# Mutating a helical minibinder against a YdhG-like protein

The starting design is a 65-residue minibinder that lays two helices against its target, a YdhG-like domain-containing protein from Rhodobacterales. All structures and effects described here come from prediction, and real binding may differ.

Target sequence: MARFDTHDAYLASLPDDQRAALETLRAQIRAAAPEADEMFSYGIPAFRVGPGKGPGKRPGKGKVLVGYAAMKQHCGFYVFEGDLVGRFADRLAAFSIAQGAVRFTPDHPIPAALVAQMVAARRAKIG

Starting binder sequence: DILRLVDDIFDRILNSFNKEENPSEDIKRRYYRTYRRYMRGGDDLERIYREFREVLEEVEREMRQ

The two are predicted to dock like this:
């Protein structure tokens, strides 16, 4: 099994439809949190806000912000916080949701505005 | 549906790992072994589910401590 050092390498390994959908999500996350650095969290591509970054940030530890993954039956958008996904449940009615994650497919992506709102909410929460 | 169960438990593990901040090395090793099998495909999904469930149970026990 291939191990990936970068988001580019991870995405290049995917079928075309998943790659295109996740490249779009990656771009949406980068636009919503330009200070975040790309990294891997427990095998999936993710974004981390380092110490001292972000609005109102106290000096201290960086945190994993959000992530994404290609799964066997869907793509996942991970905010790593079940309460946060629950706050958006009404707007996520057309999607399958899990604790800390939203599931979508390439032909039914999460709306860009909703991605931005969820990234902002996660960003605010991790302080 | 076994695929649905595997997907659900995987998402719960990731959520827990990001709360735990630093799961034990044994838990991480077991997770990565099972994760690689799952991503490779062709494996017994019931075994994958069982192995992930054991990981989740161990992580949740550590969170209580």
């Amino acid at each position: 099994m291939a191990r990936f050092d970068t988001h580019d390498a991870y995405l290049a390994s995917l079928p075309d439809d998943q790659r295109a959908a996740l490249e779009t999500l990656r771009a949406q996350i980068r636009a919503a949190a330009p200070e975040a650095d790309e990294m891997f969290s427990y095998g999936i591509p993710a974004f981390r806000v380092g110490p001292g970054k972000g609005p109102g940030k106290r000096p201290g530890k960086g945190k994993v912000l959000v992530g994404y993954a290609a799964m066997k039956q869907h793509c996942g958008f991970y905010v790593f916080e079940g309460d946060l996904v629950g706050r958006f449940a009404d707007r996520l009615a057309a999607f399958s949701i899990a604790q800390g994650a939203v599931r979508f497919t390439p032909d039914h992506p999460i709306p860009a505005a909703l991605v931005a709102q969820m990234v902002a909410a996660r960003r605010a929460k991790i302080g | 549906d076994i695929l649905r169960l595997v997907d659900d438990i995987f998402d719960r593990i990731l959520n827990s790992f990001n709360k735990e901040e630093n799961p034990s090395e044994d838990i991480k090793r077991r997770y990565y072994r099972t994760y690689r099998r799952y991503m490779r495909g062709g494996d017994d999904l019931e075994r994958i589910y069982r192995e992930f469930r054991e990981v989740l149970e161990e992580v949740e026990r550590e969170m209580r401590q």

The binder's first helix runs past target Met71, His74, Tyr78, Phe80 and Arg103. Its second helix meets the target loops carrying Tyr42, Gly43, Met71 and Lys72. Each variant is made from, and compared with, the best design so far, called the incumbent. Residues belong to the binder unless assigned to the target.

## 1. Asp8Asn, Asn18Phe, Pro23Val and Tyr35Lys

In helix 1, Asp8 forms a salt bridge with target Arg103 and Asn18 rests on target Phe80. Pro23, in the connecting loop, touches target Tyr42, while Tyr35 in helix 2 hydrogen-bonds to the backbone of target Gly43. Is this variant predicted to bind more strongly?

No, it appears to bind far more weakly, with no reliable placement on the target. Losing the salt bridge and an aromatic contact may contribute, but the four effects cannot be separated.

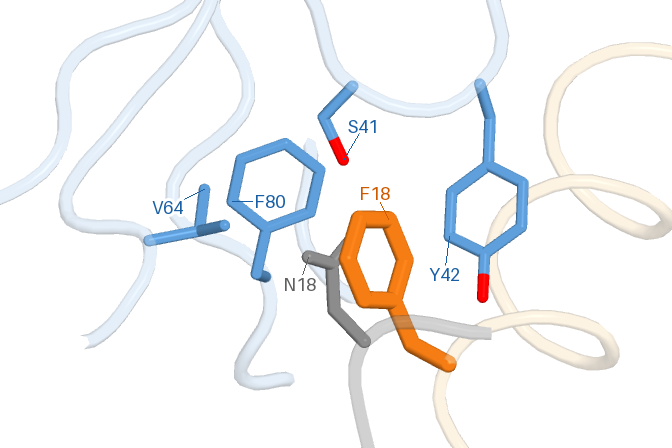
Asn18Phe near target Ser41, Tyr42, Val64 and Phe80, with the old side chain gray, the new one orange and target residues blue. Throughout, dashed lines are the polar contacts of just the one model drawn; the description keeps to bonds found in a majority of the models.

## 2. Arg4Leu, Leu14Phe, Asn18Tyr and Tyr35Asn

Arg4 grazes target Gln73, and Leu14 sits against target Ile44 and Tyr78. Asn18 and Tyr35 meet target Phe80 and Gly43, respectively. Is this a stronger predicted binder than the incumbent?

No, it is much weaker, and its position is uncertain. Like the previous variant, it puts a large ring at 18 and removes one at 35, making both changes suspects without isolating either.

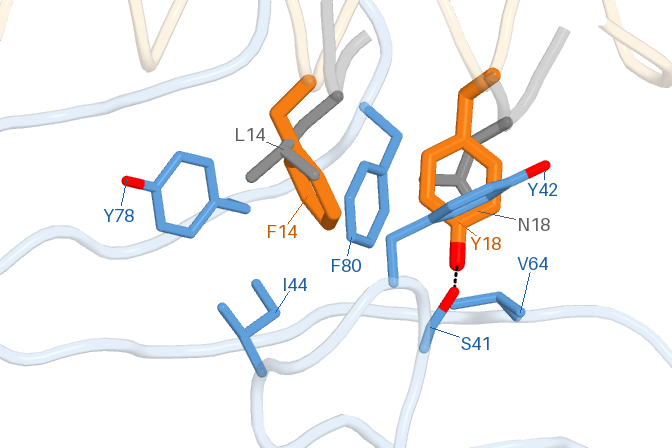
Leu14Phe and Asn18Tyr near target Tyr42, Ile44, Tyr78 and Phe80.

## 3. Tyr35Phe

Tyr35 both lies against target Gly43 and hydrogen-bonds to its backbone. Is any binding penalty predicted from removing the hydroxyl?

None; it is a bonus, and this variant becomes the incumbent. Phe35 keeps the Gly43 contact and adds target Ile44, while Met39 reaches target Met71. Asp11 loses a hydrogen bond to target Tyr78, and Asn15 its packing against target Gln99. A purely nonpolar ring probably settles better beside the isoleucine, outweighing these losses.

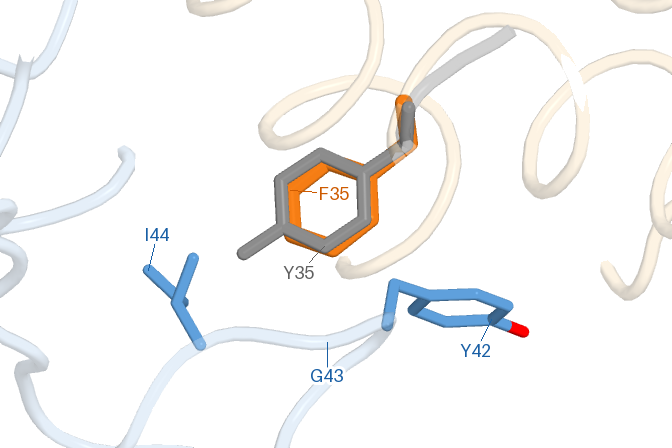
Tyr35Phe beside target Tyr42, Gly43 and Ile44.

## 4. Glu20Phe, Tyr31Met, Met39Ala and Arg40Glu

Glu20, in the loop, has no lasting target contact. In helix 2, Tyr31 presses against target Tyr42 and hydrogen-bonds to its backbone, Met39 touches target Met71, and Arg40 brushes target Met1. Would you expect a stronger or weaker binder?

Much weaker, with no dependable binding arrangement predicted. Methionine cannot reproduce the tyrosine's hydrogen bond, and alanine offers little nonpolar surface, so either could contribute.

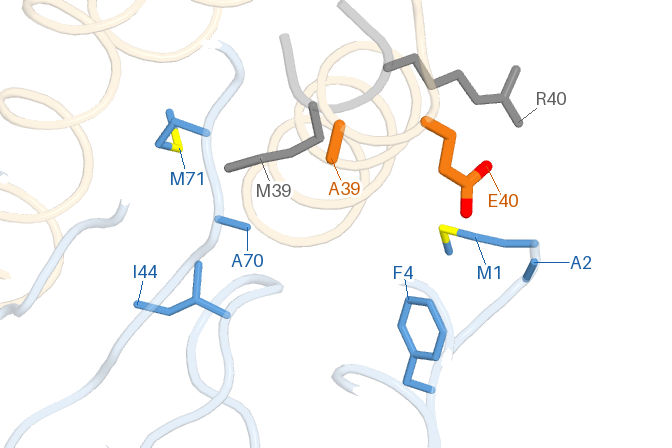
Met39Ala and Arg40Glu near target Met1, Ile44 and Met71.

## 5. Gly42Glu

The binder's Gly42 lies in a loop after helix 2, just within reach of target Lys72. What is the predicted binding outcome of placing glutamate here?

No meaningful shift, so the incumbent stays. Glu42 also only skims the lysine. Opposite charges could attract, but no salt bridge appears, and this position is probably too peripheral to matter much.

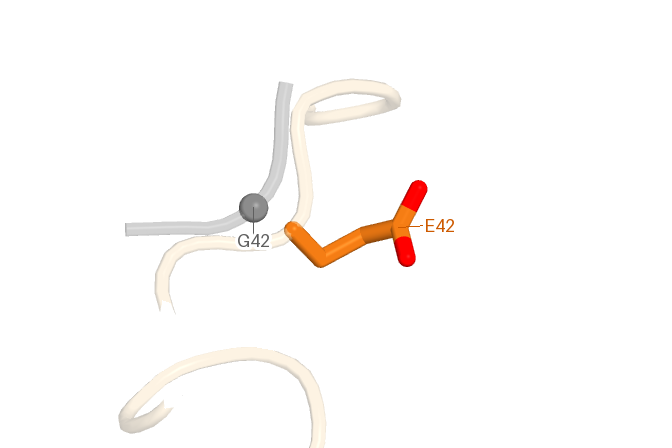
Gly42Glu, with no target residue close enough to be drawn.

## 6. Asp7Arg

Asp7, in helix 1, lies against target His74. In short, what is the expected effect of arginine on binding?

It is expected to diminish binding greatly, and the complex no longer takes a well-defined form. A long, positive side chain plausibly fits poorly in a neighborhood that includes target Lys72 and Arg103.

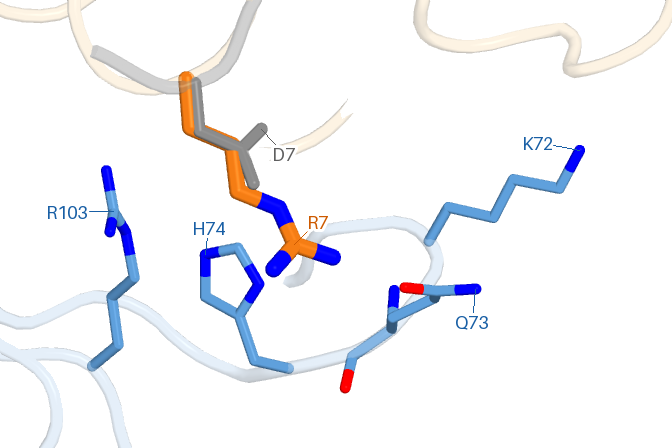
Asp7Arg, overlaid on the incumbent's pose, near target Lys72, His74 and Arg103.

## 7. Phe10Ile

In the incumbent, Phe10 of helix 1 touches target Met71 and Tyr78. Is the isoleucine variant predicted to bind more strongly?

No, it appears to bind far more weakly. Ile10 hardly reaches Met71 and misses Tyr78, and the binder's Tyr38 also loses Met71. The broad ring seems to support a cluster around the methionine that a smaller, branched side chain cannot maintain.

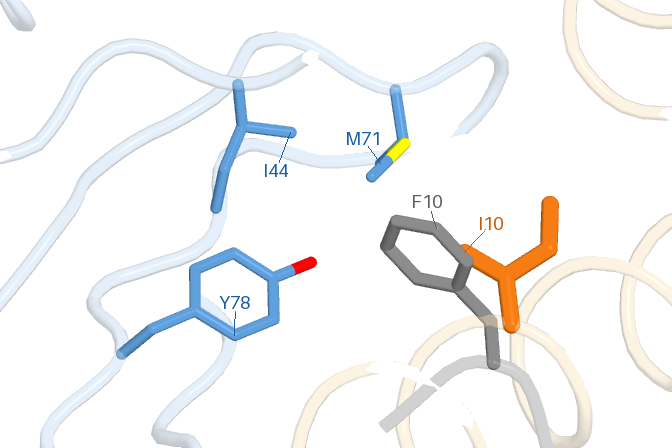
Phe10Ile beside target Ile44, Met71 and Tyr78.

## 8. Asp7Glu, Tyr31Phe, Tyr32Phe and Arg36Met

Asp7 meets target His74, and Arg36 meets target Met1. Tyr31 and Tyr32 both touch target Tyr42, with Tyr31 also bonding to its backbone. Is this a stronger predicted binder than the incumbent?

No, it is much weaker. Glu7 gains a hydrogen bond to target His74 and contact with target Met71, and Asp11 regains its bond to target Tyr78. However, Phe31 loses the backbone bond, Phe32 leaves Tyr42 for target Met1, Ala2 and Gly43, and Met36 moves to target Arg3. A looser hold on Tyr42 may outweigh the additions.

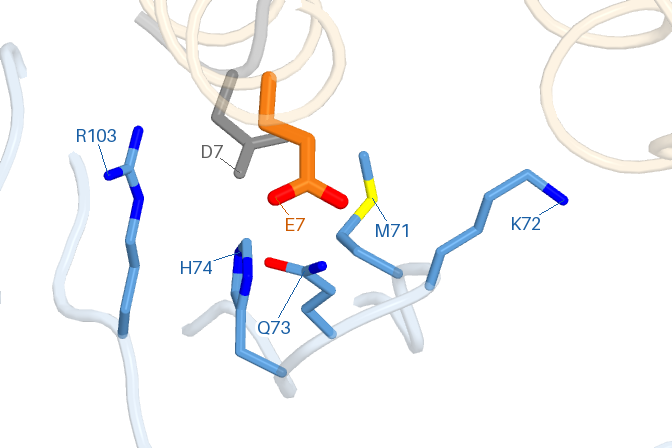
Asp7Glu near target Met71, His74 and Arg103.

## 9. Phe17Tyr

Phe17, late in helix 1, nestles against target Tyr42. Is any binding penalty predicted from adding a hydroxyl?

Yes, a large one, and the binder's placement becomes unreliable. There are no trustworthy contacts to explain it, but the hydroxyl may lack room or a polar partner.

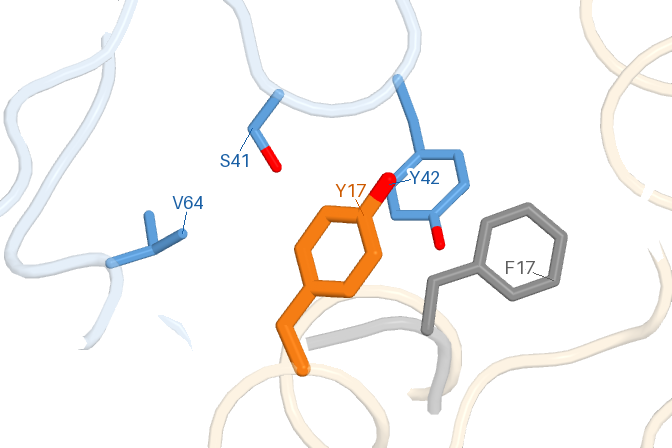
Phe17Tyr, overlaid on the incumbent's pose, near target Ser41, Tyr42 and Val64.

## 10. Lys28His

Lys28, early in helix 2, lies against target Tyr42. With histidine here, would you expect a stronger or weaker binder?

Weaker. His28 still touches Tyr42, and Asn15 recovers its packing against target Gln99, so the contacts do not explain the decline. Lysine's flexible chain and positive charge may suit the aromatic ring better.

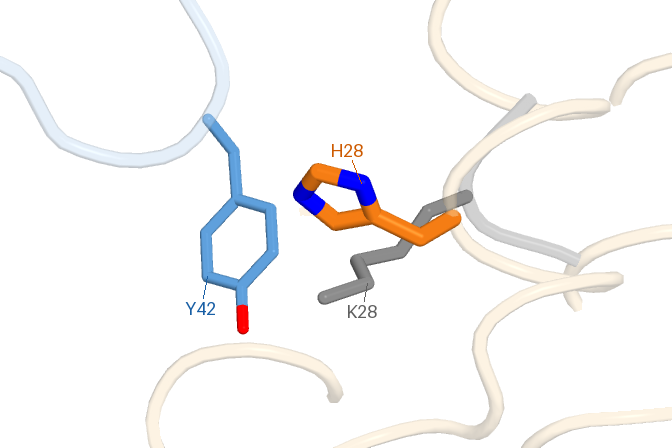
Lys28His beside target Tyr42.

## 11. Arg12Asn, Glu20Arg, Tyr31Phe and Arg36His

Arg12, in helix 1, brushes target Gln99, and Glu20 has no stable partner. Tyr31 bonds to the backbone of target Tyr42, while Arg36 rests on target Met1. What is the predicted binding outcome?

A reduction. Asn12 and Arg20 remain marginal, His36 only grazes Met1, and Phe31 keeps its packing without the hydrogen bond. Recovered contacts from Asp11 to target Tyr78 and Asn15 to target Gln99 do not compensate. Both variants carrying Phe31 fare worse, suggesting that the hydroxyl matters, although both also replace Arg36.

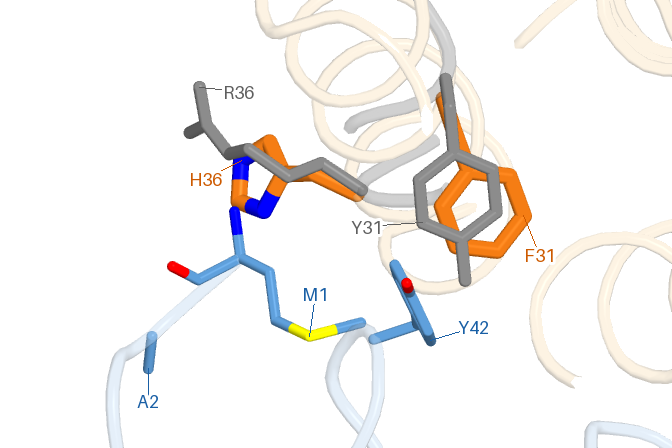
Tyr31Phe and Arg36His near target Met1, Ala2 and Tyr42.

## 12. Glu20Gln, Tyr31Pro, Arg36Lys and Arg40Ile

Glu20 is free of steady contacts, Tyr31 holds target Tyr42, and Arg36 and Arg40 meet target Met1, the latter faintly. What effect on binding is expected?

Binding is expected to diminish sharply, with no convincing docked arrangement. Proline is the likeliest cause, since it removes the ring and hydroxyl and tends to disrupt helices, though it is not tested alone.

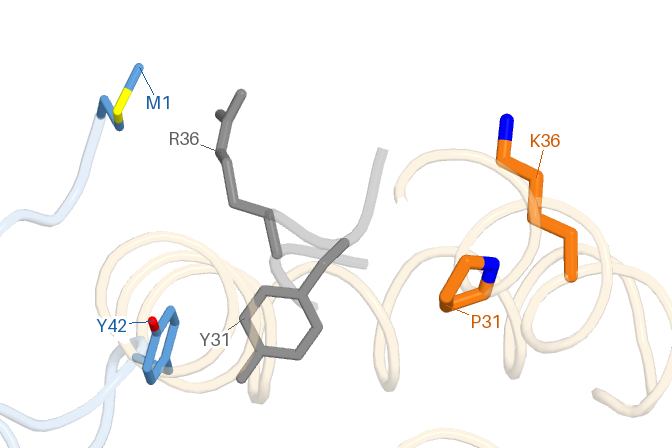
Tyr31Pro and Arg36Lys, overlaid on the incumbent's pose, near target Met1 and Tyr42.

## 13. Leu14Phe

In the incumbent, Leu14 sits against target Tyr78 and Phe80. Is phenylalanine, now on its own, predicted to strengthen binding?

No, it appears comparable, and the incumbent stays. Phe14 additionally reaches target Ser41, Tyr42 and Ile44, while Phe10 gains target Ile44 and Asp11 bonds to target Tyr78. The extra contacts bring no evident benefit, perhaps because leucine already fills the space adequately. This mutation alone therefore does not explain variant 2.

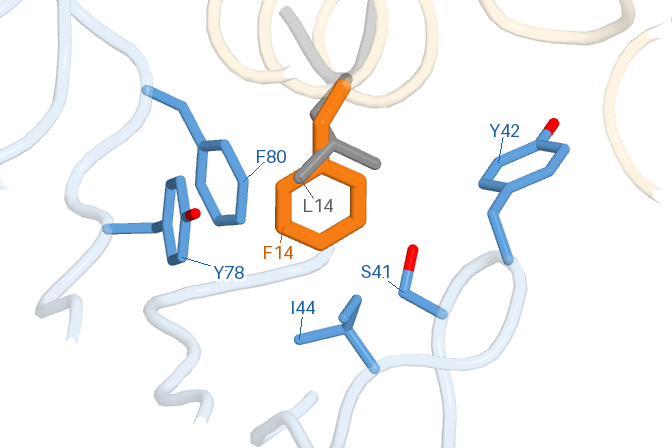
Leu14Phe among target Ser41, Tyr42, Ile44, Tyr78 and Phe80.

## 14. Phe10Val

Phe10 spans target Met71 and Tyr78. Is the valine variant a stronger predicted binder than the incumbent?

No, it is weaker. Val10 keeps only Met71, while Tyr38 loses that residue and Phe35 loses target Ile44. Hydrogen bonds from Asp11 to target Tyr78 and from Met39's backbone to target Lys72 apparently cannot offset the thinner packing. Why valine costs less than isoleucine is unclear.

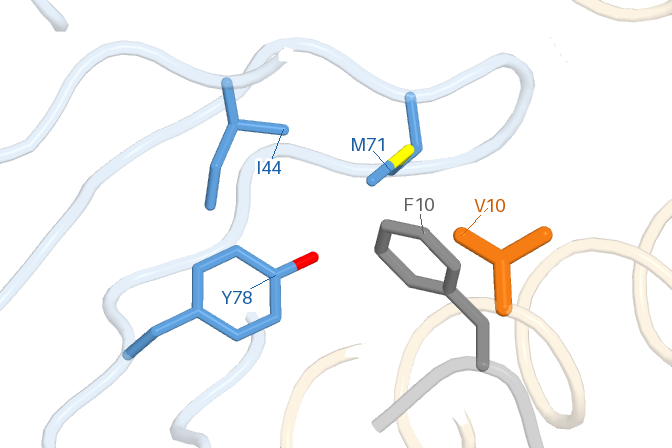
Phe10Val beside target Ile44, Met71 and Tyr78.

## 15. Asp1Ser, Asn18His, Asn22Asp and Arg40Asn

Asp1, at the binder's tip, has no steady partner. Asn18 hydrogen-bonds to target Ser41 and touches target Val64 and Phe80. Asn22, in the loop, and Arg40 lightly brush target Tyr42 and Met1, respectively. Is any binding penalty predicted?

None; it is a bonus, and this variant becomes the incumbent, with Phe35 retained. His18 preserves asparagine's contacts and adds target Tyr42, to which Asp22 now hydrogen-bonds. Ser1 and Asn40 make no lasting contacts. Elsewhere, Leu3 reaches target Lys72, and Asp11 and Asn15 bond to target Tyr78 and Gln99, respectively. A closer grip on Tyr42 plausibly explains the gain, but no single mutation can be credited.

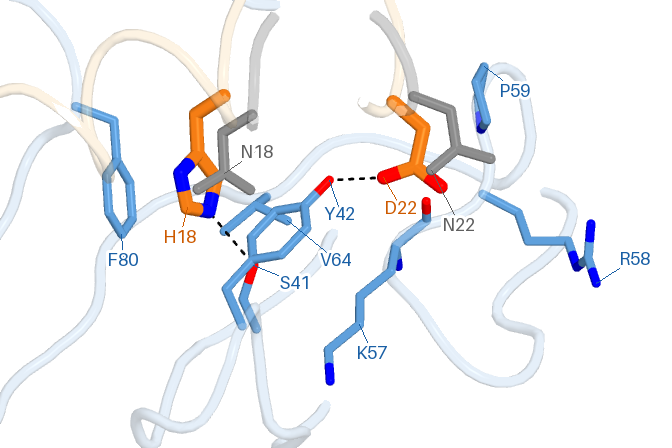
Asn18His and Asn22Asp near target Ser41, Tyr42, Val64 and Phe80.

## 16. Asp11Glu, Tyr32Leu, Phe35Pro and Tyr38Val

Asp11 links to target Tyr78, Ala98 and Arg103. Along helix 2, Tyr32 meets target Tyr42, Phe35 covers target Gly43 and Ile44, and Tyr38 touches target Met71 and Lys72. Would you expect a stronger or weaker binder?

Much weaker, and no placement is predicted with confidence. Removing three rings and inserting proline probably undermines the binding face of helix 2, leaving the effect of Glu11 unknown.

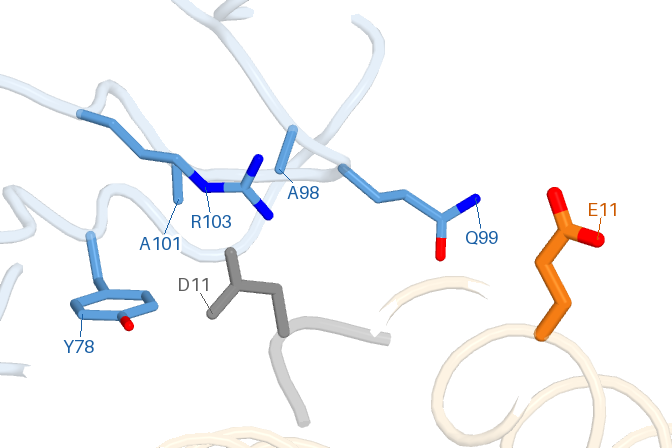
Asp11Glu, overlaid on the incumbent's pose, near target Tyr78, Ala98 and Arg103.

## 17. Phe10Leu

In the current incumbent, Phe10 rests against target Met71. What is the predicted binding outcome of leucine here?

A reduction. Leu10 keeps Met71, Asp7 gains bonds to the backbone of target Lys72 and Gln73, and Leu14 reaches target Ile44. However, Asp11 loses target Ala98, Asn15 loses its bond to target Gln99, and Tyr38 again loses Met71. That last loss accompanies all three aliphatic replacements, suggesting that Phe10 helps position its neighbor.

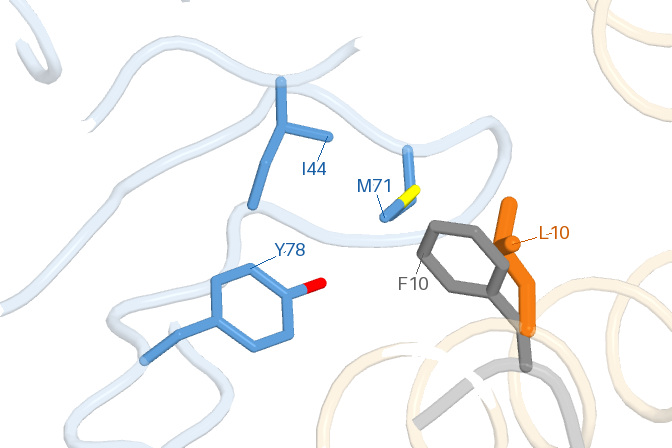
Phe10Leu beside target Ile44, Met71 and Tyr78.

## The resulting design and what the target favors

The best design is variant 15, carrying Asp1Ser, Asn18His, Asn22Asp, Tyr35Phe and Arg40Asn. It is predicted to bind far better than the start, with a confidently modelled interface.

Final binder sequence: SILRLVDDIFDRILNSFHKEEDPSEDIKRRYYRTFRRYMNGGDDLERIYREFREVLEEVEREMRQ

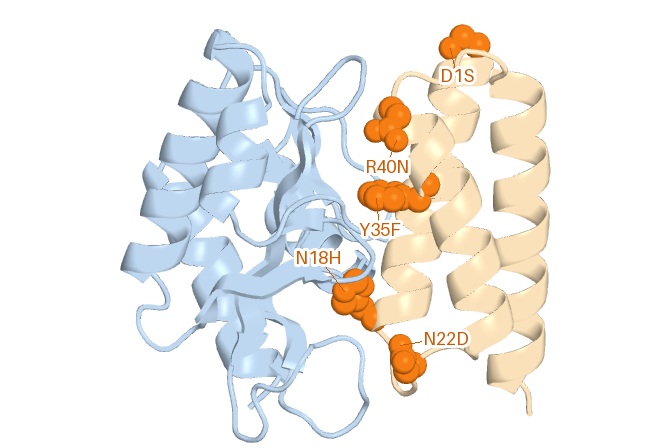
The final complex, with the target pale blue, the binder pale orange and side chains that differ from the start as orange spheres.

The predictions favor surrounding target Tyr42 with Phe17, His18, Pro23, Lys28, Tyr31 and Tyr32, with hydrogen bonds from Asp22 and Tyr31. They also favor nonpolar cover from Phe35 over target Gly43 and Ile44, and from Phe10, Tyr38 and Met39 around target Met71. Position 14 accepts leucine or phenylalanine. Along helix 1, the best design keeps Asp7 beside target His74 and pairs Asp8 and Asp11 with target Arg103.

Single mutations give the firmest advice: the predictions disfavor arginine at 7, smaller aliphatic side chains at 10, a hydroxyl at 17 or 35, and histidine at 28. Grouped mutations suggest, less certainly, keeping the hydroxyl at 31, choosing a compact, polar residue at 18, and avoiding proline or the loss of rings in helix 2.